Mutating a nanobody against MoaD

Our starting design is a nanobody modelled against the strands and loops of molybdenum cofactor biosynthesis protein MoaD from Bacteroidota.

Target sequence: MKIEVFAILKDYFKKEFEIADQLDTIADLKQHLIAINPSSVEVLSRCRFAVEDDFVVDSYKITRNDNIMIIPPSSGG

Starting nanobody: EVQLVESGGGLVQPGGSLRLSCAASGFTFSDYMMGWFRQAPGQEREFVALIDPDGGTPDYSDSAKGRFTISRDNAKNTVYLQMNSLKPEDTGVYFCAALFFRGGDDPEGDKMYWGQGTQVTVSS

This is the structural model for those sequences.
Amino acid sequence: MKIEVFAILKDYFKKEFEIADQLDTIADLKQHLIAINPSSVEVLSRCRFAVEDDFVVDSYKITRNDNIMIIPPSSGG
Amino acid sequence: EVQLVESGGGLVQPGGSLRLSCAASGFTFSDYMMGWFRQAPGQEREFVALIDPDGGTPDYSDSAKGRFTISRDNAKNTVYLQMNSLKPEDTGVYFCAALFFRGGDDPEGDKMYWGQGTQVTVSS
């Protein structure tokens, strides 16, 4: 799967990267990312994940060809 | 009914400039993040720029950084993309996007809207 992160998330992860690991759901992806950078736990808890043209929920089943955007909430809210 | 209508695309020579506009209606524009994405023929759609609801904290792709500027006018419900130093690789259809969500686990209020796109062609 291919990951793109936005805004403040670029302080925690590379803008674009690939994960070759076999991950089942978006929830599993969150745990994987936290393991890579434990400082991201709080910011990731507030993010939304998008595949194609829609936001997806934590139980979404990832396919190996998915391109996943990780978008933090807007500041100032 | 939500509408996002892009304009300002066209044919331009390498090194030229274009300003894209996206006029929005049908939602509270000032609550939404606004963005630009592009898609070249035979390619996946790629991120270009994103701007927060209050106009702060712009985010750019590596290819756009330093050449493109995203801005918004909340009084006119419009987001802009000023594109300078254009290259043939910038050729594609440029889509406006509007994104809204609050933090937490409840996706019920999440919104993602897309425009129909405007063609940008950079060629000599």
């Amino acid at each position: 799967m291919k990951i793109e992160v936005f805004a403040i998330l670029k302080d925690y992860f590379k803008k674009e990267f690939e994960i070759a690991d076999q991950l089942d759901t978006i929830a599993d992806l969150k745990q994987h990312l936290i393991a890579i950078n434990p400082s991201s736990v709080e910011v990731l808890s507030r993010c939304r994940f998008a595949v194609e043209d829609d936001f997806v929920v934590d139980s979404y089943k990832i396919t190996r060809n998915d391109n996943i955007m990780i978008i933090p909430p807007s500041s100032g809210g | 009914e939500v509408q996002l209508v892009e304009s300002g695309g066209g044919l331009v020579q390498p090194g030229g400039s274009l300003r894209l506009s996206c006029a929005a209606s049908g939602f509270t524009f000032s609550d939404y993040m606004m963005g630009w994405f592009r898609q070249a023929p035979g390619q996946e759609r790629e991120f270009v720029a994103l701007i927060d609801p209050d106009g702060g904290t712009p985010d750019y792709s590596d290819s756009a950084k330093g050449r493109f500027t995203i801005s918004r006018d909340n009084a006119k419900n419009t987001v802009y993309l000023q594109m300078n130093s254009l290259k043939p690789e910038d050729t594609g259809v440029y889509f406006c996007a509007a994104l809204f969500f609050r933090g937490g686990d409840d996706p019920e209020g999440d919104k993602m809207y897309w425009g129909q796109g405007t063609q940008v062609t950079v060629s000599s």

Numbering runs sequentially along each chain, without an antibody scheme. In the binder's CDR3 loop, Phe101 nestles among target Arg48, Phe55, Ile71, Pro72 and Pro73, while Asp110 forms a salt bridge to that arginine. In CDR2, Asp59 pairs with target Lys10 and Lys15, and Asp52 and Pro53 rest on Ser74 in the target's tail. All structures and binding effects here are predictions, and experiments might disagree.

Q: Does the binder mutation set Pro53→Ala/Phe101→Ser/Asp110→Gly compromise recognition of the target?

A: Yes, predicted recognition suffers, and we keep the starting design. The step removes a well-surrounded ring, the charge facing target Arg48 and the proline against target Ser74. No reliable pose emerges, and we cannot separate these losses.

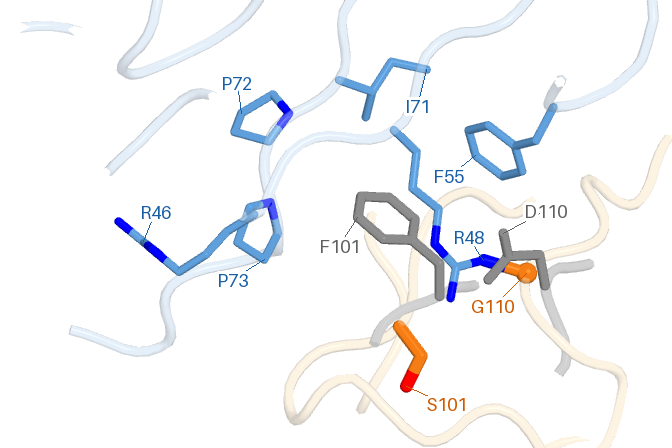
Phe101→Ser/Asp110→Gly near target Arg48, Phe55 and Ile71, with old side chains gray, new ones orange and target residues blue. These views use one predicted model apiece and draw its polar contacts as dashes; the discussion ignores those that don't recur across predictions.

Q: Is Gly104→Tyr affinity-enhancing, affinity-reducing or affinity-neutral?

A: About neutral, by prediction, so it is not adopted. The glycine's backbone hydrogen bond to target Arg48 disappears, and tyrosine finds no lasting partner. The contacts do not explain why this costs so little.

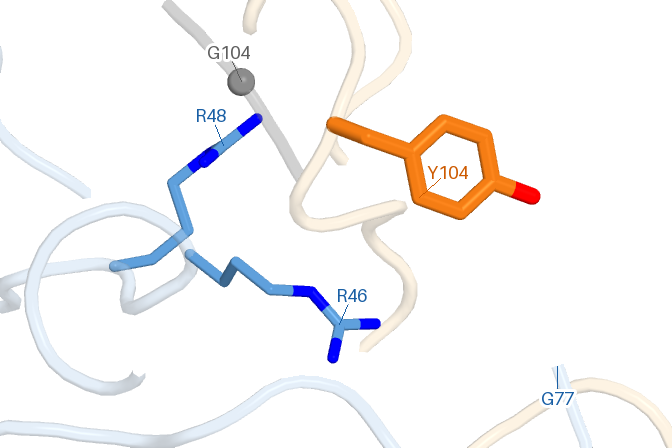
Gly104→Tyr beside target Arg46, Arg48 and Gly77.

Q: In which direction does Leu50→Phe/Phe101→Gln/Gly103→Tyr push binding?

A: Sharply downward in the model, with no dependable pose. Binder Leu50 and Gly103 only brush the target, at Phe6 and Arg46/Arg48 respectively. Rings there may crowd the interface, or polar glutamine may fail to replace the packing of Phe101.

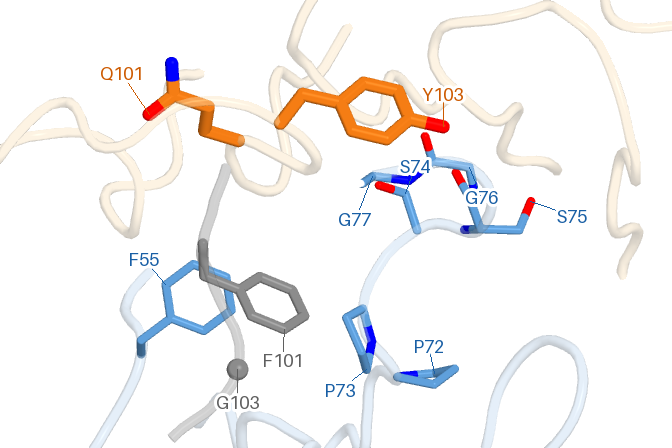
Phe101→Gln/Gly103→Tyr laid onto the earlier pose, near target Phe55 and Pro72 through Gly77.

Q: Does Pro53→Asn compromise recognition?

A: No, predicted recognition is essentially unaffected, and proline stays. Its packing on target Ser74 gives way to glancing contact with Ser74 and Gly76, while binder Asp52 gains a hydrogen bond to the target's Ser75 backbone. Perhaps these changes cancel.

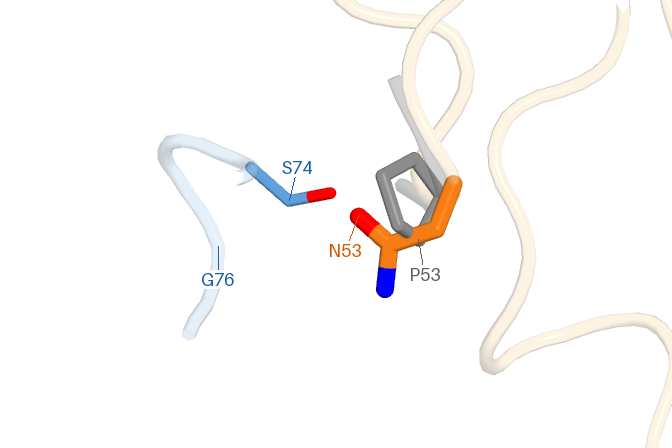
Pro53→Asn beside target Ser74 and Gly76.

Q: How would you categorise the effect of Asp52→Glu on affinity?

A: Enhancing, as computed, and this becomes the current lead. Where aspartate leans on target Ser74, glutamate hydrogen-bonds to the backbone of Ser75, plausibly because its extra methylene supplies the reach. Elsewhere, binder Leu99 meets target Ile71, and binder Lys111 and Met112 gain polar contacts with target Asp54.

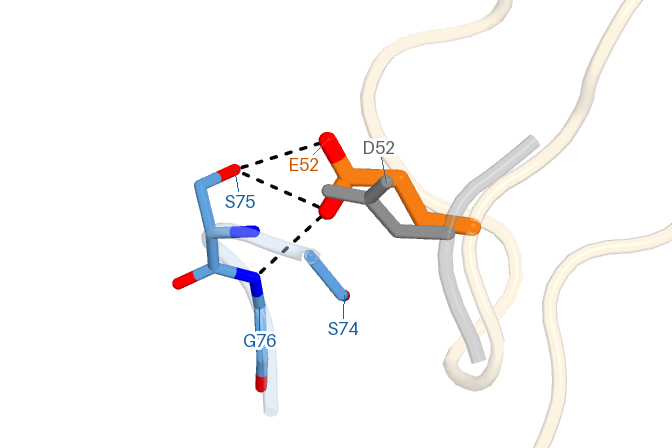
Asp52→Glu beside target Ser74, Ser75 and Gly76.

Q: Which way does Pro58→Phe/Gly104→Tyr/Lys111→Glu move binding?

A: Strongly upward in the prediction, and all three enter the current lead. Proline has no stable partner, whereas Phe58 lies against target Ala7, Ile71 and Pro72, a nonpolar patch suited to a ring. Position 104 goes from grazing target Arg48 to bonding with it through the backbone. Glu111 gives up the salt bridge to target Asp54 and only skims Phe55. Burying the ring is an attractive explanation, but this step does not isolate it.

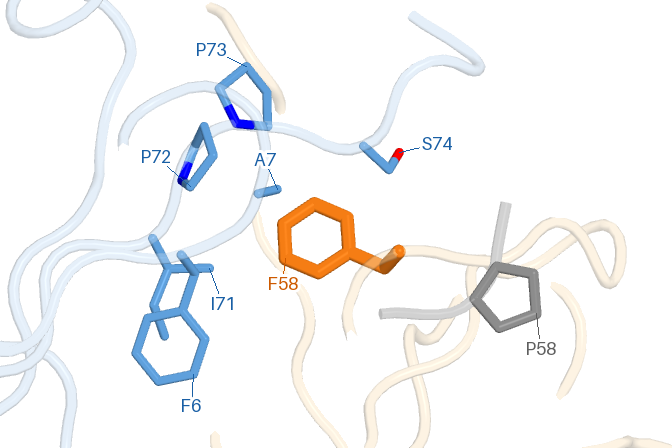
Pro58→Phe near target Ala7, Ile71 and Pro72, with the old binder laid onto the new pose.

Q: Is recognition compromised by Asp59→Gly/Phe101→His/Pro107→Leu?

A: Yes, severely, says the model, which cannot place the variant confidently. Glycine drops the salt bridges to target Lys10 and Lys15, and histidine makes the central ring smaller and more polar. Either could matter more than replacing Pro107, which hardly reaches target Arg48.

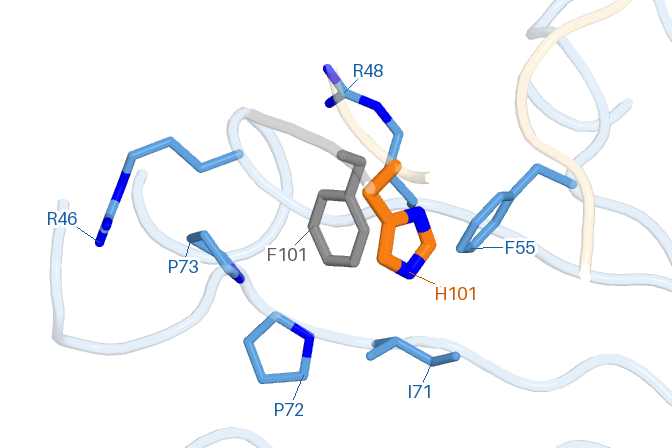
Phe101→His laid onto the earlier pose, among target Arg48, Phe55, Ile71 and Pro73.

Q: Does Asp59→Tyr/Asp110→Trp/Met112→Arg count as enhancing, reducing or neutral?

A: It greatly reduces predicted affinity, leaving no trustworthy pose. Acids that pair with target Lys10, Lys15 and Arg48 become bulky neutral rings. Methionine, lying along target Asp53, Asp54 and Phe55, becomes charged. Lost salt bridges and crowding are both plausible causes.

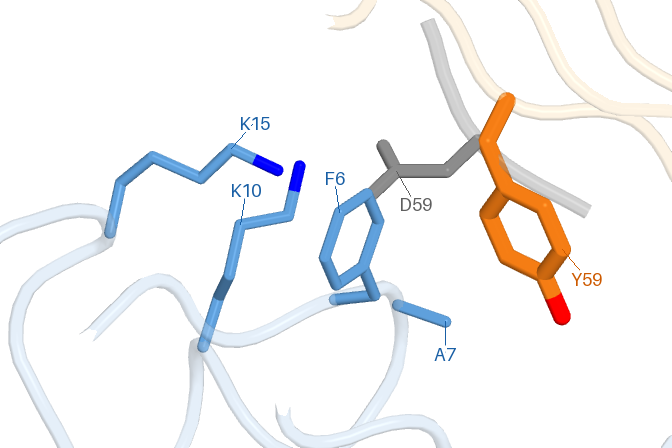
Asp59→Tyr laid onto the earlier pose, near target Ala7, Lys10 and Lys15.

Q: Where does Glu52→His/Phe58→Val/Asp59→Ile send binding?

A: Far downward, by prediction, and the pose is uncertain. The original residues hold the target's Ser75, nonpolar patch and lysines respectively. Removing both acids and shrinking the ring probably undermines much of CDR2's grip.

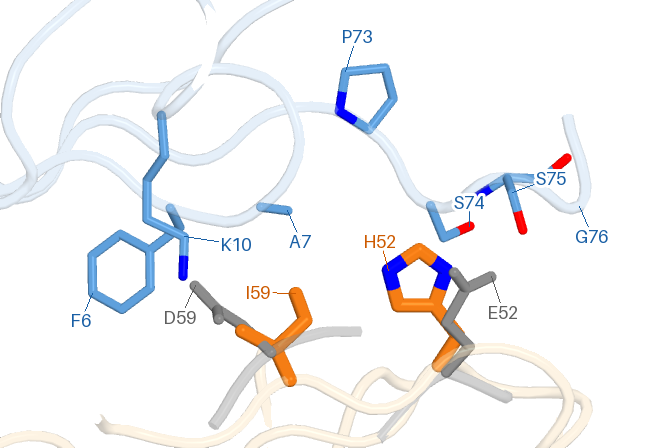
Glu52→His/Asp59→Ile laid onto the earlier pose, near target Ala7, Lys10 and Ser75.

Q: Does Asp106→Gly/Glu108→Ala/Gly109→Asp compromise recognition?

A: No, predicted recognition improves, and the current lead takes all three. Asp106 only grazes target Arg48, but Gly106 hydrogen-bonds to it through the backbone. Positions 108 and 109 make no persistent contact before or after, and binder Met33 loses its packing on target Ser74. Glycine may let the loop turn more comfortably, though its neighbours could contribute too.

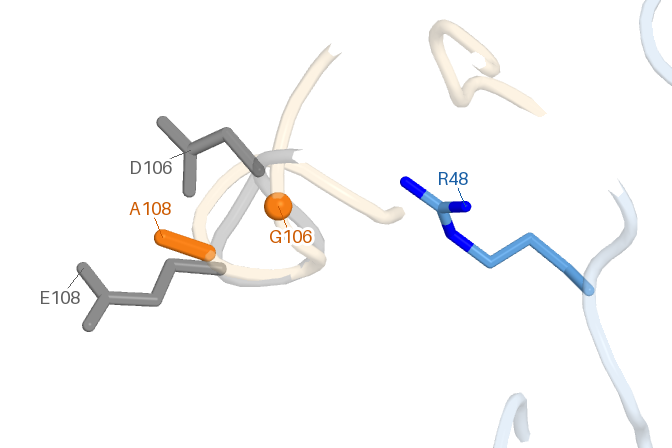
Asp106→Gly/Glu108→Ala with target Arg48.

Q: Which affinity category fits Phe58→Trp/Asp110→Tyr/Met112→Asp?

A: Strongly reducing, as modelled, with no settled pose. Tryptophan may overfill the patch around target Ile71, tyrosine cannot form the salt bridge to target Arg48, and aspartate brings negative charge to where methionine meets target Asp53 and Asp54. Any could be responsible.

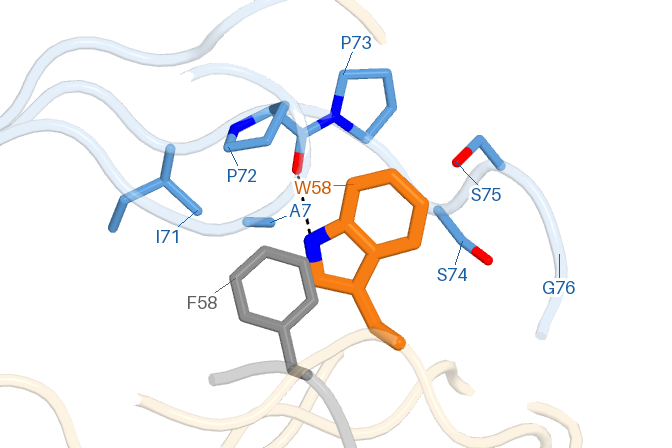
Phe58→Trp near target Ala7, Ile71 and Pro72.

Q: In which direction does Asp110→Ser push binding?

A: Steeply downward in the model. Serine still touches target Phe55 and hydrogen-bonds to Arg48, but the salt bridge is gone, as is the backbone bond from binder Asp105 to that arginine. This lone mutation suggests that a neutral hydrogen bond cannot stand in for the charge.

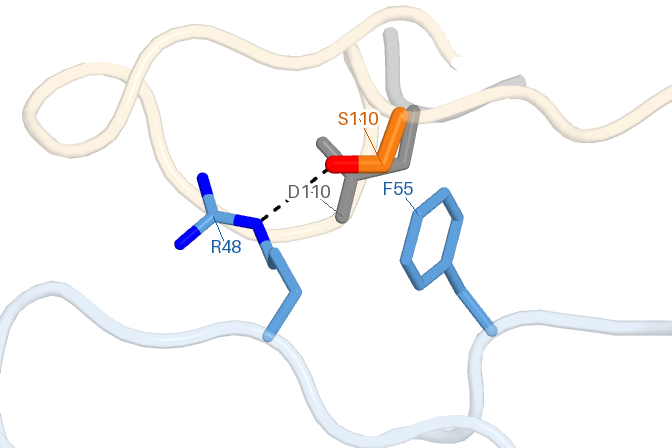
Asp110→Ser beside target Arg48 and Phe55.

Q: Does Gly103→Leu compromise recognition?

A: Yes, computed recognition declines. Glycine lightly touches target Ser45, Arg46, Arg48 and Pro73. Leucine settles against Arg46, but binder Gly106 loses its backbone bond to target Arg48. The added packing seems to come at the expense of the loop's fit.

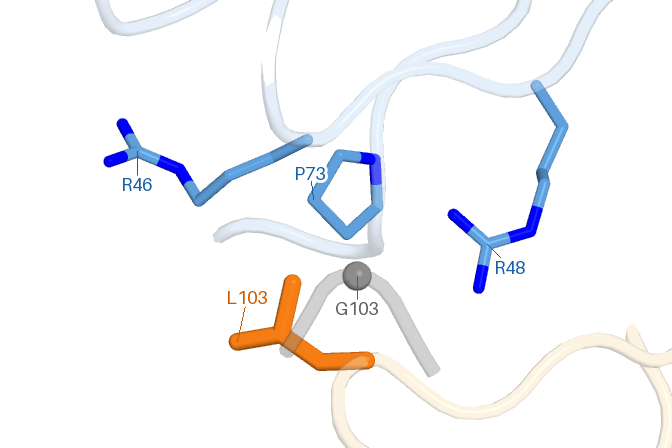
Gly103→Leu near target Arg46, Arg48 and Pro73.

Q: Is Phe58→Leu enhancing, reducing or neutral for affinity?

A: Greatly reducing, by prediction. Leucine keeps contact with target Ala7 but loses Ile71 and Pro72. Being hydrophobic is apparently insufficient, and the ring's breadth may be what spans this patch.

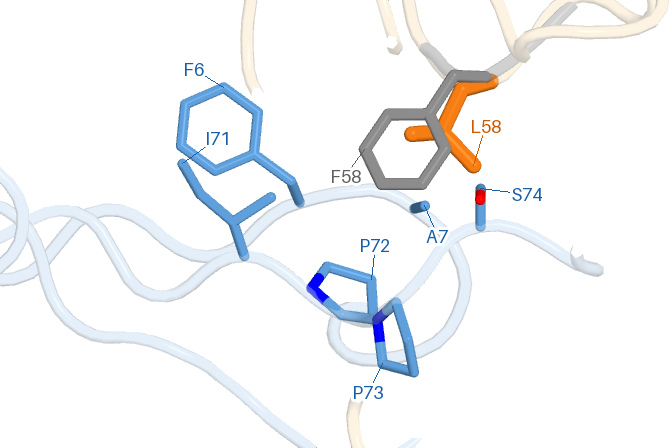
Phe58→Leu near target Ala7, Ile71 and Pro72.

Q: Which way does Glu52→Arg/Leu99→Arg/Glu111→Asp move binding?

A: Far downward, as computed, without a credible pose. The charge facing the target's Ser75 and Gly76 backbone is reversed, and the leucine against target Phe55 becomes charged. Both look more disruptive than shortening Glu111, which merely skims that ring, but they are tested together.

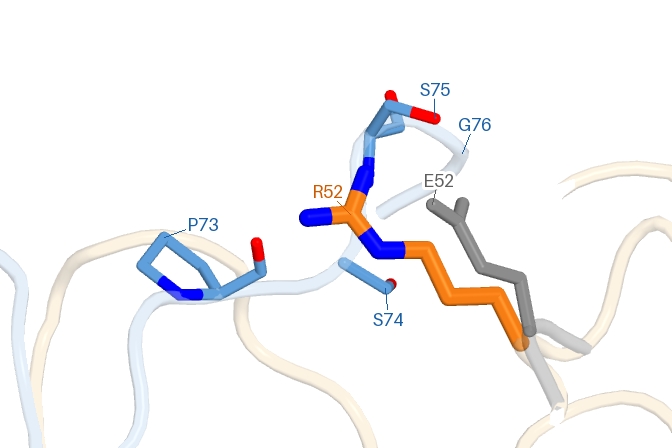
Glu52→Arg laid onto the earlier pose, beside target Pro73 through Gly76.

Q: Does Glu52→Thr compromise recognition?

A: Yes, predicted recognition falls heavily, and the binder's placement becomes uncertain. Glutamate hydrogen-bonds to the target's Ser75 side chain and the backbone of Ser75 and Gly76. Threonine is shorter and neutral. Since aspartate also trails glutamate, reach probably matters, perhaps along with charge.

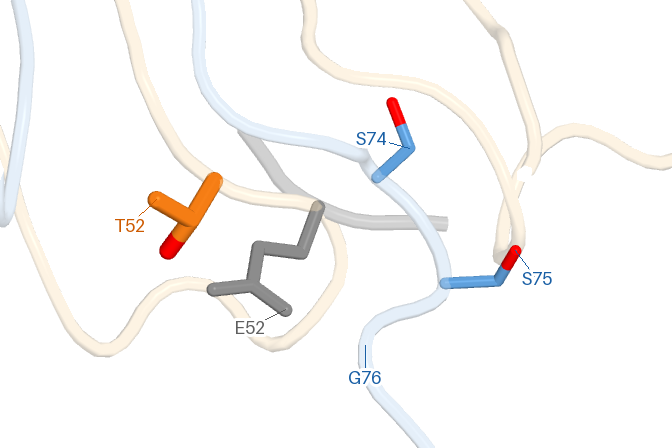
Glu52→Thr beside target Ser74, Ser75 and Gly76.

The best design overall carries Asp52→Glu/Pro58→Phe/Gly104→Tyr/Asp106→Gly/Glu108→Ala/Gly109→Asp/Lys111→Glu. Its interface is confidently modelled, and it is predicted to bind far better than the start.

Final sequence: EVQLVESGGGLVQPGGSLRLSCAASGFTFSDYMMGWFRQAPGQEREFVALIEPDGGTFDYSDSAKGRFTISRDNAKNTVYLQMNSLKPEDTGVYFCAALFFRGYDGPADDEMYWGQGTQVTVSS

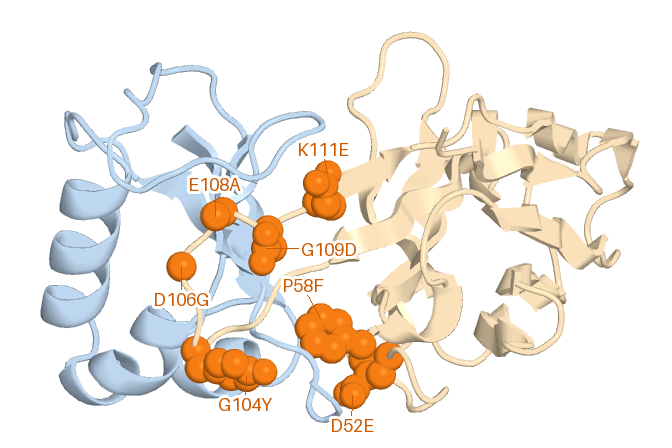
The final complex, with the target pale blue, the binder pale orange and side chains that differ from the start as orange spheres.

So what does this target want? The predictions most directly favor a long acid at binder position 52 for the target's tail, phenylalanine at 58 across target Ala7, Ile71 and Pro72, and aspartate at 110 against target Arg48. They also favor a CDR3 backbone free to bond with that arginine, with glycine at 103 and possibly at 106.

On weaker evidence, from combined mutations, they favor keeping binder Asp59 for the target's lysines, and nonpolar Leu99, Phe101 and Met112 around target Phe55. They argue against neutralising the paired acids, shrinking the interface rings, or adding bulk at position 103.